# Fitting a nanobody to a bacterial four-helix bundle

A lysine on one helix of the target, a bacterial four-helix bundle protein, meets the starting nanobody in two ways: its charged tip pairs with an aspartate, while leucines rest against its side chain.

Target sequence: MMEIKSFEDLEVWKRAKELAVKIYKLTTTFPKDEIFGTTSQIKRAVLSVPANIAEGFGRYHYLDKAKFYLNARGSLFELKSHLLVAADLKFMDETLTKQLTEDIDQIGIKINNLISATRRRASEQ

Starting nanobody: QVQLQESGGGLVQAGGSLRLSCAASGSIYRLLNAGWYRQAPGKEREFVATITRDGSTNYADSVKGRFTISRDNAKNTVYLQMNSLKPEDTAVYYCAVLVLLGRSTSALDLYWGQGTQVTVSS

Folding the sequences together gives this model.
């Protein structure tokens, strides 16, 4: 059994970090005039996902942890919205869009599981 | 492993034309977005043009109407047709390609070419 000693051991964090790196590589190919628009918003949102997971992990109280995990989920949904807009703006094709949004949805499931587990620990059940 | 081979640069007089090519080879499942970028001495690398796999294009304002990006997906090759060249177009031109190395986006990566010199004389 793998011991969880750091946020780096969390599968959801690893997946979120991997997504962030892919998104940074993707946005290199976006139009320059979006550097302060769509590109900036996408980069901010995608970095917020693993950052909020890491901060939640570092919080002592389970209700504090859950707040940050909920923020991570919110940023993930924000990211998805920006990517769908970028697809409609023709910055990427339909196949790539579908693959990235599927990755996002799978990370969302993992964040939901993390939130549920954290809330159970808070209730001292 | 992906390799990019750029070609088509050189010396040309103002008003002339050049066509750059960037051929991607290696273990490529799918070539996605691609683009051309340029860097003049002492300046930061700047965006020139991009193209998606399905052909949607975007251009820097400074090259609109003069440059055309295109691609041949069967050859995994991207082109930049540069017309009405100006001395300020002088730079090293780099291609960049976003590729899938396999079916999963975990195999998504960005590759850069070595650069090809374009020099436009007055």
């Amino acid at each position: 059994m793998m011991e969880i000693k750091s946020f780096e051991d969390l599968e959801v964090w690893k997946r979120a970090k991997e997504l962030a790196v892919k998104i940074y590589k993707l946005t290199t190919t976006f139009p320059k005039d979006e550097i302060f628009g769509t590109t900036s918003q996408i980069k901010r949102a995608v970095l917020s996902v693993p950052a909020n997971i890491a901060e939640g992990f570092g919080r002592y109280h389970y209700l504090d942890k859950a707040k940050f995990y909920l923020n991570a989920r919110g940023s993930l949904f924000e990211l998805k919205s920006h990517l769908l807009v970028a697809a409609d703006l023709k910055f990427m094709d339909e196949t790539l869009t579908k693959q990235l949004t599927e990755d996002i949805d799978q990370i969302g499931i993992k964040i939901n599981n993390l939130i549920s587990a954290t809330r159970r620990r808070a209730s001292e059940q | 492993q992906v390799q990019l081979q750029e070609s088509g640069g050189g010396l040309v007089q103002a008003g002339g034309s050049l066509r750059l090519s960037c051929a991607a080879s290696g273990s490529i499942y799918r070539l996605l977005n691609a683009g051309w970028y340029r860097q003049a001495p002492g300046k930061e690398r700047e965006f020139v043009a991009t193209i998606t796999r399905d052909g949607s294009t975007n251009y820097a304002d400074s090259v609109k109407g003069r440059f055309t990006i295109s691609r041949d997906n069967a050859k995994n090759t991207v082109y930049l047709q540069m017309n009405s060249l100006k001395p300020e177009d002088t730079a090293v031109y780099y291609c960049a390609v976003l590729v899938l190395l396999g079916r999963s986006t975990s195999a998504l990566d960005l590759y850069w070419g070595q650069g090809t010199q374009v020099t436009v004389s007055s």

Every structure and outcome here is computed, and none is measured. Numbering runs sequentially along each chain, without an antibody scheme. Residues belong to the binder unless marked as the target's. Each round modifies the reference, the best design so far.

## The binding loops and the helical face

Round 1. The N33R, T52D, L110D variant is predicted to lose much of its affinity. In the reference, N33 in CDR1 hydrogen-bonds to target T29 and the target F91 backbone, T52 in CDR2 touches target M92, and L110 in CDR3 lies against target K25 and T28. The variant cannot be placed reliably, perhaps because these snug positions accommodate charges poorly.

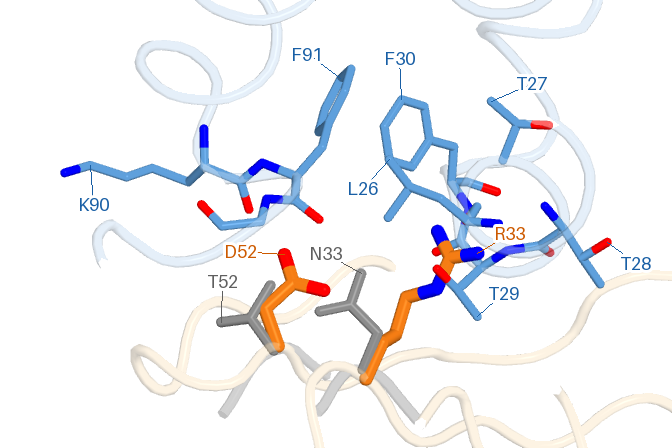
N33R and T52D overlaid on the earlier pose near target T29, F91 and M92, with old side chains gray, new ones orange and target residues blue. The close-ups each come from a single predicted structure, whose polar contacts are dashed; the description keeps to bonds found in a majority of the models.

Round 2. I'd call L98I, D109T, L110N a heavy loser for predicted binding. In CDR3, I98 trades target K25 for T29, T109 offers target K25 only a hydrogen bond in place of the salt bridge, and both N110 and framework W112 lose target T28. Weaker charge pairing and thinner packing may both contribute.

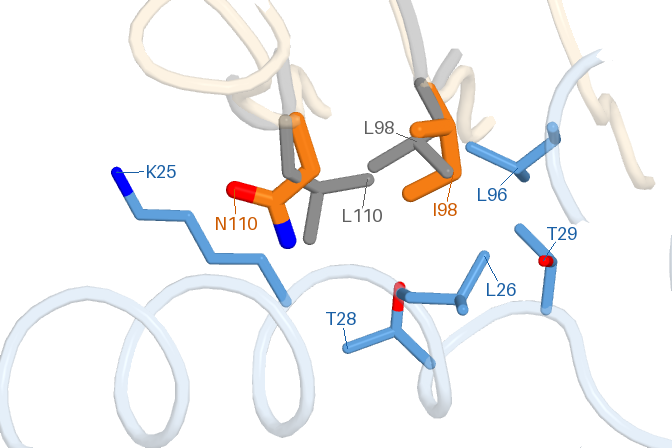
L98I and L110N beside target K25, L26, T28 and T29.

Round 3. Following T57A and L108Y, the target is expected to be bound better than by the reference. Y108 keeps leucine's contact with target K22, hydrogen-bonds to its backbone and reaches target L96 and L100, although L32 and T105 loosen their hold. Position 57 makes no lasting contact either way, so the larger ring is a plausible but unisolated cause. Both swaps carry forward.

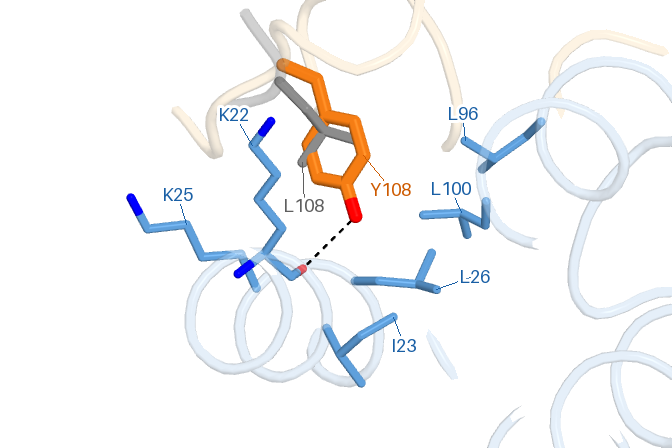
L108Y among target K22, L96 and L100.

Round 4. The S56G, T105L, S106T form grips the modelled target less tightly. G56 gives up target K90, L105 settles against target Q99 and E102, and T106 retains a backbone hydrogen bond with target K22. The added packing may not repay the lost contact and glycine's flexibility.

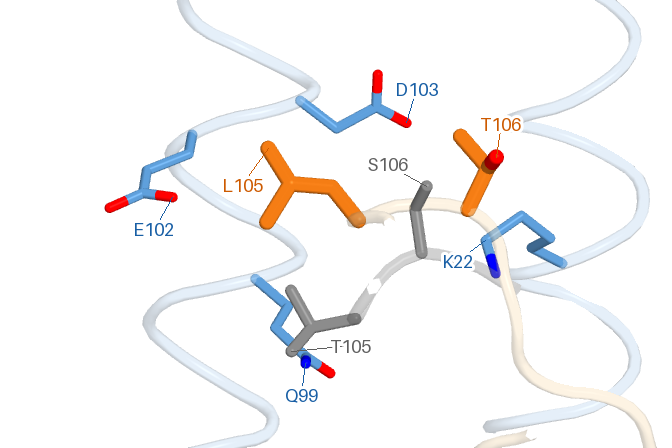
S106T and T105L near target K22, Q99 and E102.

## Around the target's K90 to D93 loop

Round 5. R53Y, N58V and L98S on the binder: predicted binding far below the reference. R53 only grazes target D93, whereas N58 rests on target P31 and L98 fits against target K25, L26 and T29. No dependable pose emerges, and the loss of leucine's hydrophobic bulk is one suspect.

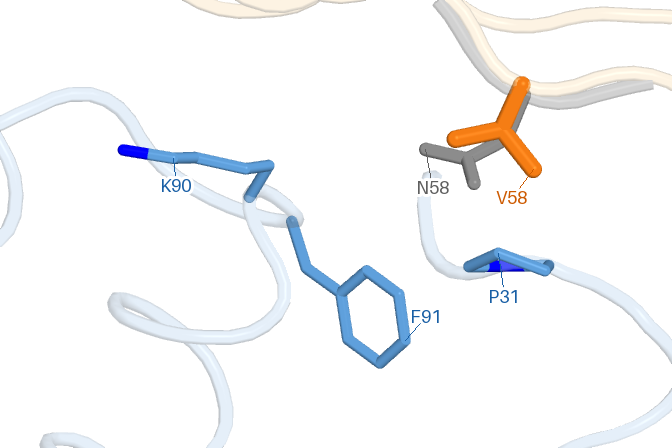
N58V overlaid on the earlier pose near target P31, K90 and F91.

Round 6. The T52S, D109H variant suffers a large loss of computed affinity. Serine lacks the methyl group of T52, which sits against target F91 and M92, and histidine cannot supply the negative charge facing target K25. Either could matter, but the new contacts are uncertain.

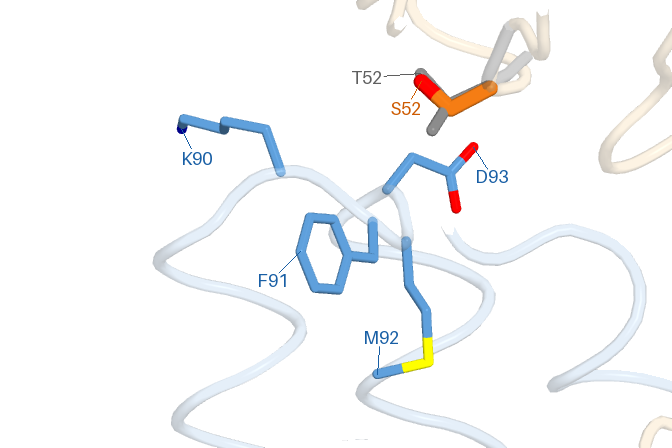
T52S overlaid on the earlier pose beside target K90 to D93.

Round 7. I'd call N33I with R53N a major predicted setback. I33 touches target T29, M92 and L96 but cannot make asparagine's hydrogen bonds, and T50 loses its bond to the target T29 backbone. Position 53 stays marginal. Although N58 gains a bond to the target K90 backbone, the result suggests that position 33 needs polar groups.

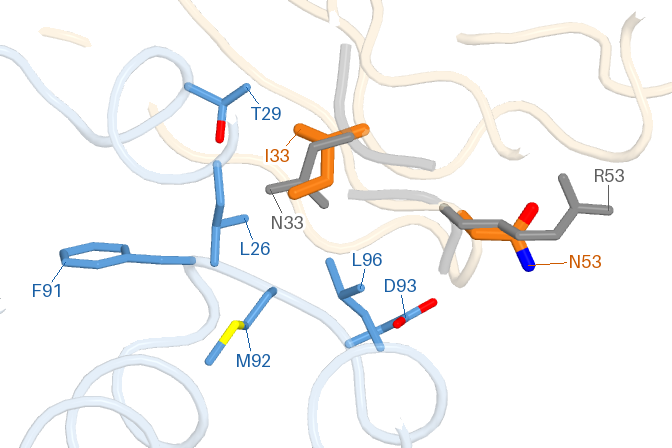
N33I and R53N near target T29, F91, M92 and D93.

## CDR3 over target K22, K25 and T28

Round 8. Following R30S, T105S and L110A, binding is expected to be far worse. In the reference, R30 and T105 merely brush target T95 and Q99, respectively, while L110 covers target K25 and T28. Shortening that leucine seems the likeliest cost, though there is no trustworthy pose to check.

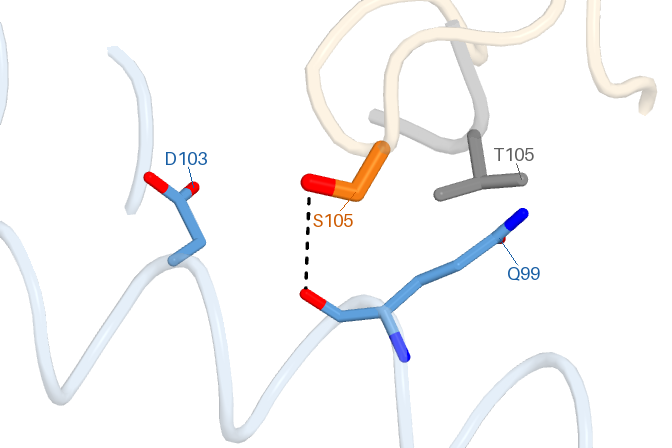
T105S near target Q99 and D103.

Round 9. The S106A, L110N form is predicted to grip far less tightly. S106 bonds with target K22 through backbone atoms, which alanine could in principle preserve. Asparagine is about leucine's size but polar, hinting that position 110 needs hydrophobic character. The variant's placement is unresolved.

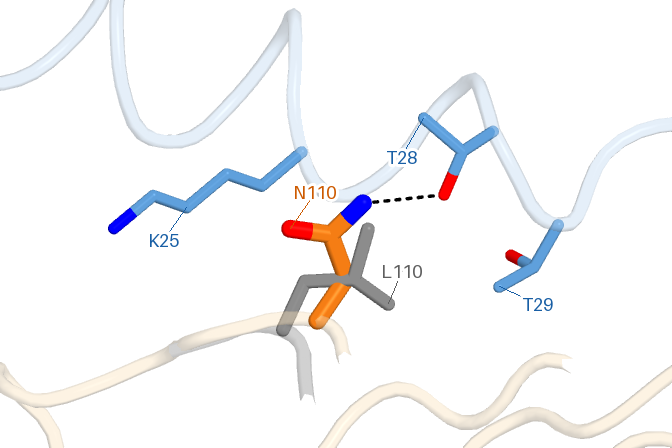
L110N beside target K25, T28 and T29.

Round 10. L98Y and D109G on the binder: computed binding sharply down. Y98 hydrogen-bonds to the target K22 backbone while Y108 loses that same bond, as though the rings compete. G109 abandons the salt bridge to target K25, and new contacts from L32 and Y108 apparently fail to compensate.

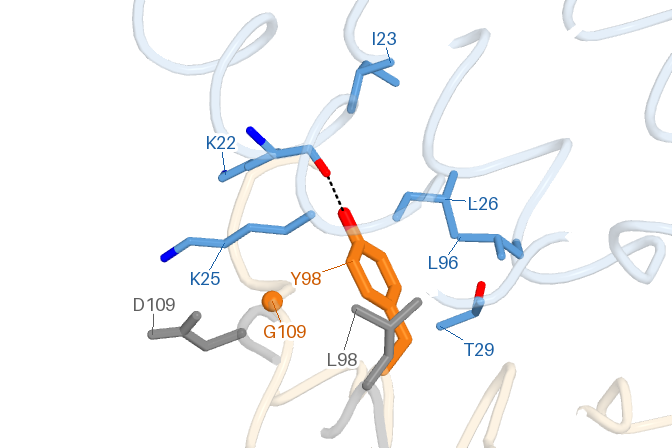
L98Y and D109G near target K22, K25, L26 and L96.

Round 11. The L98M, D109Y variant loses a great deal of predicted affinity. Methionine keeps position 98 hydrophobic, but tyrosine removes the charge partner of target K25. With no reliable pose, suspicion of that swap rests on chemistry and the earlier losses involving D109.

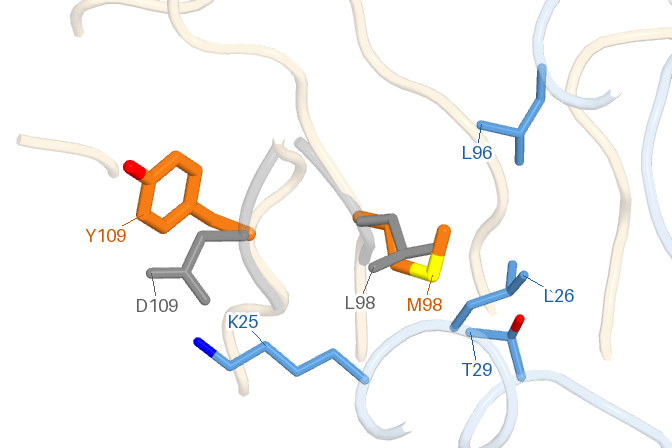
L98M and D109Y overlaid on the earlier pose near target K25, L26 and T29.

Round 12. I'd call T105S, Y108L, L110A a loser by a wide predicted margin. It removes the ring that reaches target L96 and L100 and again shortens the side chain over target K25 and T28. The modelling yields no convincing arrangement, and the costs cannot be separated.

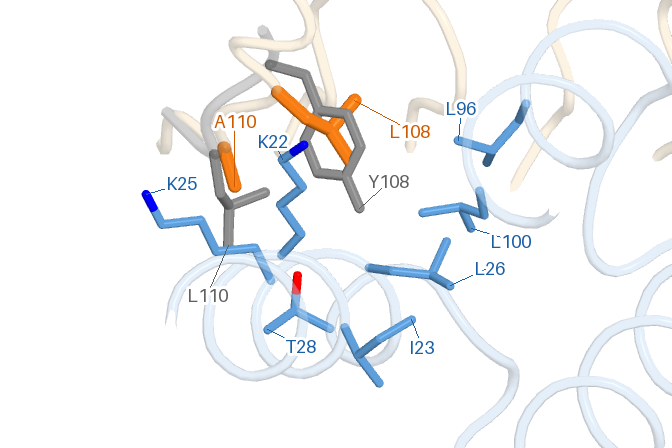
Y108L and L110A near target K22, K25, T28 and L96.

## The target's T95 to D103 helix and its surroundings

Round 13. Following L32Y, T105I and Y108L, the target is expected to be bound better. Where L32 only skims target L96, Y32 spreads over target D93, T95 and L96 and hydrogen-bonds to target Q99. I105 turns a glancing contact into packing along target Q99, L100 and D103. These gains appear to outweigh any cost of the shorter reach of L108. All three swaps enter the reference.

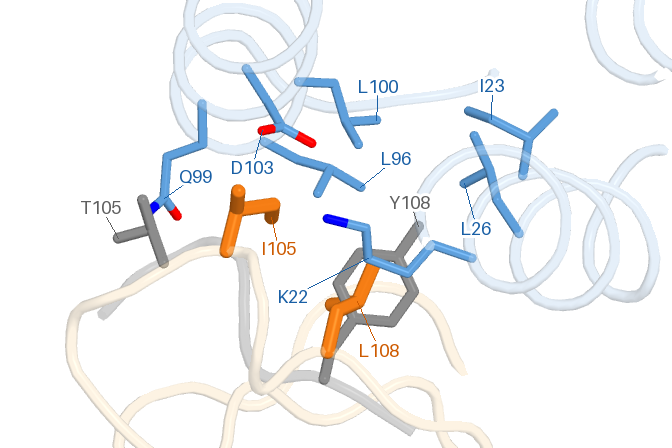
Y108L and T105I among target K22, L96, Q99, L100 and D103.

Round 14. The S56L, L108P form has a weaker predicted grip. L56 sits more firmly on target K90, but P108 loses target K22, Y32 loses target D93 and Q99, and framework F47 leaves target P31. Proline may reshape CDR3 and shift the whole binder.

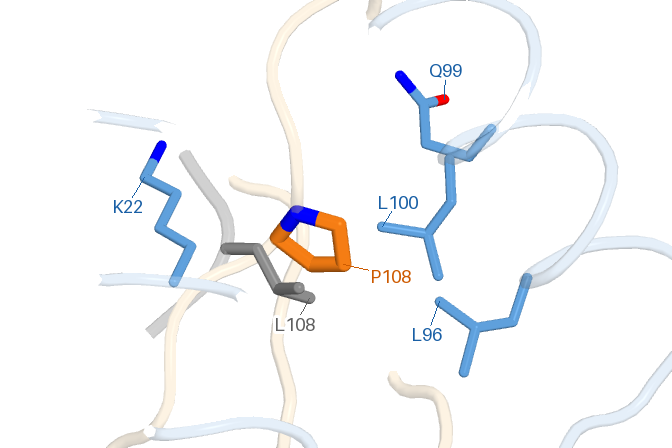
L108P near target K22, L96 and L100.

Round 15. L100Y and D109G on the binder: modelled binding far down. Binder L100 hardly reaches target Q99, whereas D109 forms the salt bridge to target K25. The pose is uncertain, but losing that pair is again a reasonable explanation.

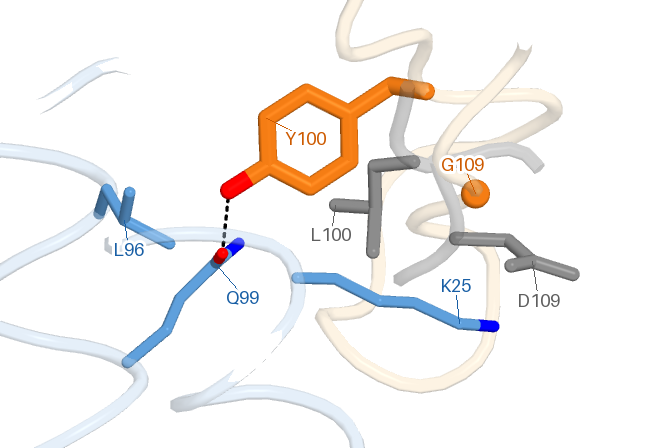
L100Y and D109G near target K25, L96 and Q99.

## The flanks at target K22 and K90

Round 16. The T52I, S106D variant gains predicted affinity. I52 extends threonine's contact with target F91 and M92 to target K90 and D93, and nearby D54 gains a salt bridge to target K90. D106 pairs with target K22, which serine scarcely touches, despite approaching the like charges of target E18 and D103. Packing, charge pairing or both could be responsible, and both swaps are kept.

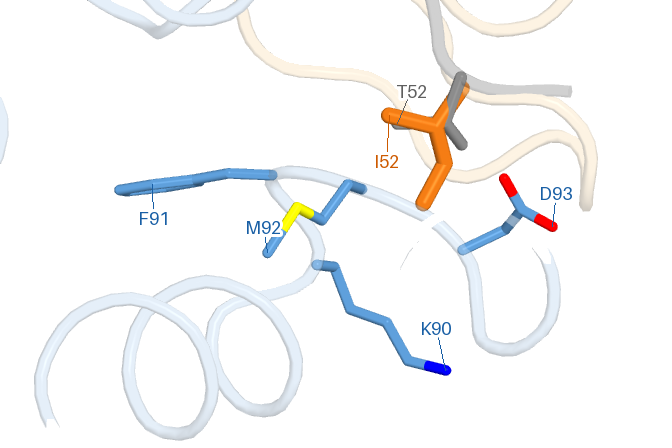
T52I against target K90, F91, M92 and D93.

Round 17. I'd call N58R with L108A a severe loss for predicted binding. R58 keeps target P31 and adds a hydrogen bond to the target L89 backbone. However, A108 no longer reaches target K22, L98 loses target K25, and Y32 loses target D93. A gap under CDR3 is plausible, though arginine may also disturb the fit.

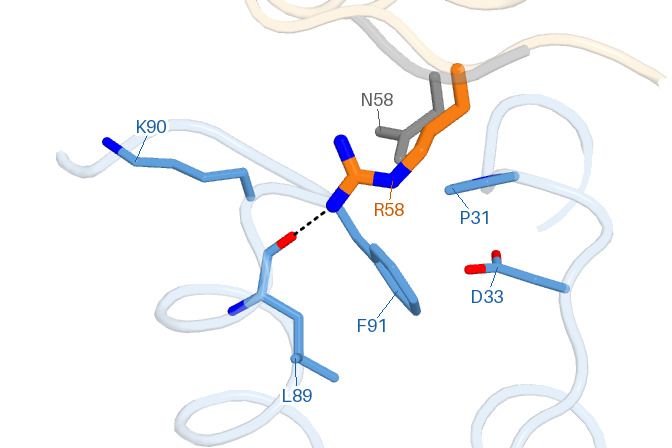
N58R near target P31, D33 and L89.

Round 18. Following I105T and D106S, binding is expected to be worse than the reference's. T105 still touches target Q99 and L100 and hydrogen-bonds to target K22 and D103, but S106 gives up the salt bridge to target K22. The new hydrogen bonds seem not to replace the charge pair and isoleucine's hydrophobic surface.

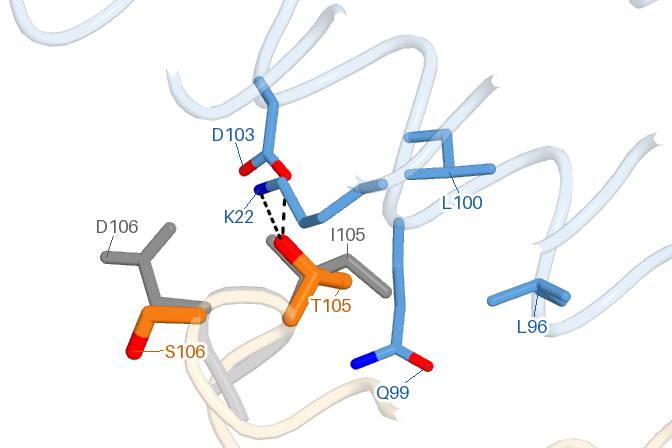
I105T and D106S near target K22, Q99, L100 and D103.

## What the whole site asks of a binder

The best design comes from round 16. It carries L32Y, T52I, T57A, T105I and S106D, and is predicted to bind far better than the start.

Final nanobody: QVQLQESGGGLVQAGGSLRLSCAASGSIYRLYNAGWYRQAPGKEREFVATIIRDGSANYADSVKGRFTISRDNAKNTVYLQMNSLKPEDTAVYYCAVLVLLGRSIDALDLYWGQGTQVTVSS

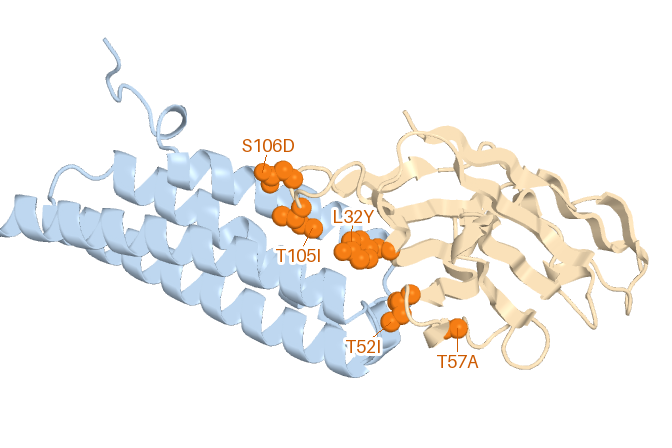
The final complex, with the target pale blue, the binder pale orange and side chains that differ from the start as orange spheres.

Every round combines swaps, so preferences at single positions remain inferences. The predictions favor surrounding target K25 with an acid at 109 and leucines at 98 and 110, while N33 hydrogen-bonds to target T29 and F91. Framework Y37, F47 and W112 add contacts at target T28, P31 and K32, but are never varied.

Around that center, the predictions favor tyrosine at 32, isoleucines at 52 and 105, and an acid at 106 facing target K22. Leucine or tyrosine at 108 can cover the same lysine. They disfavor designs that remove the charge at 109, make 98 or 110 small or polar, replace N33, or put alanine or proline at 108, even when new contacts form elsewhere.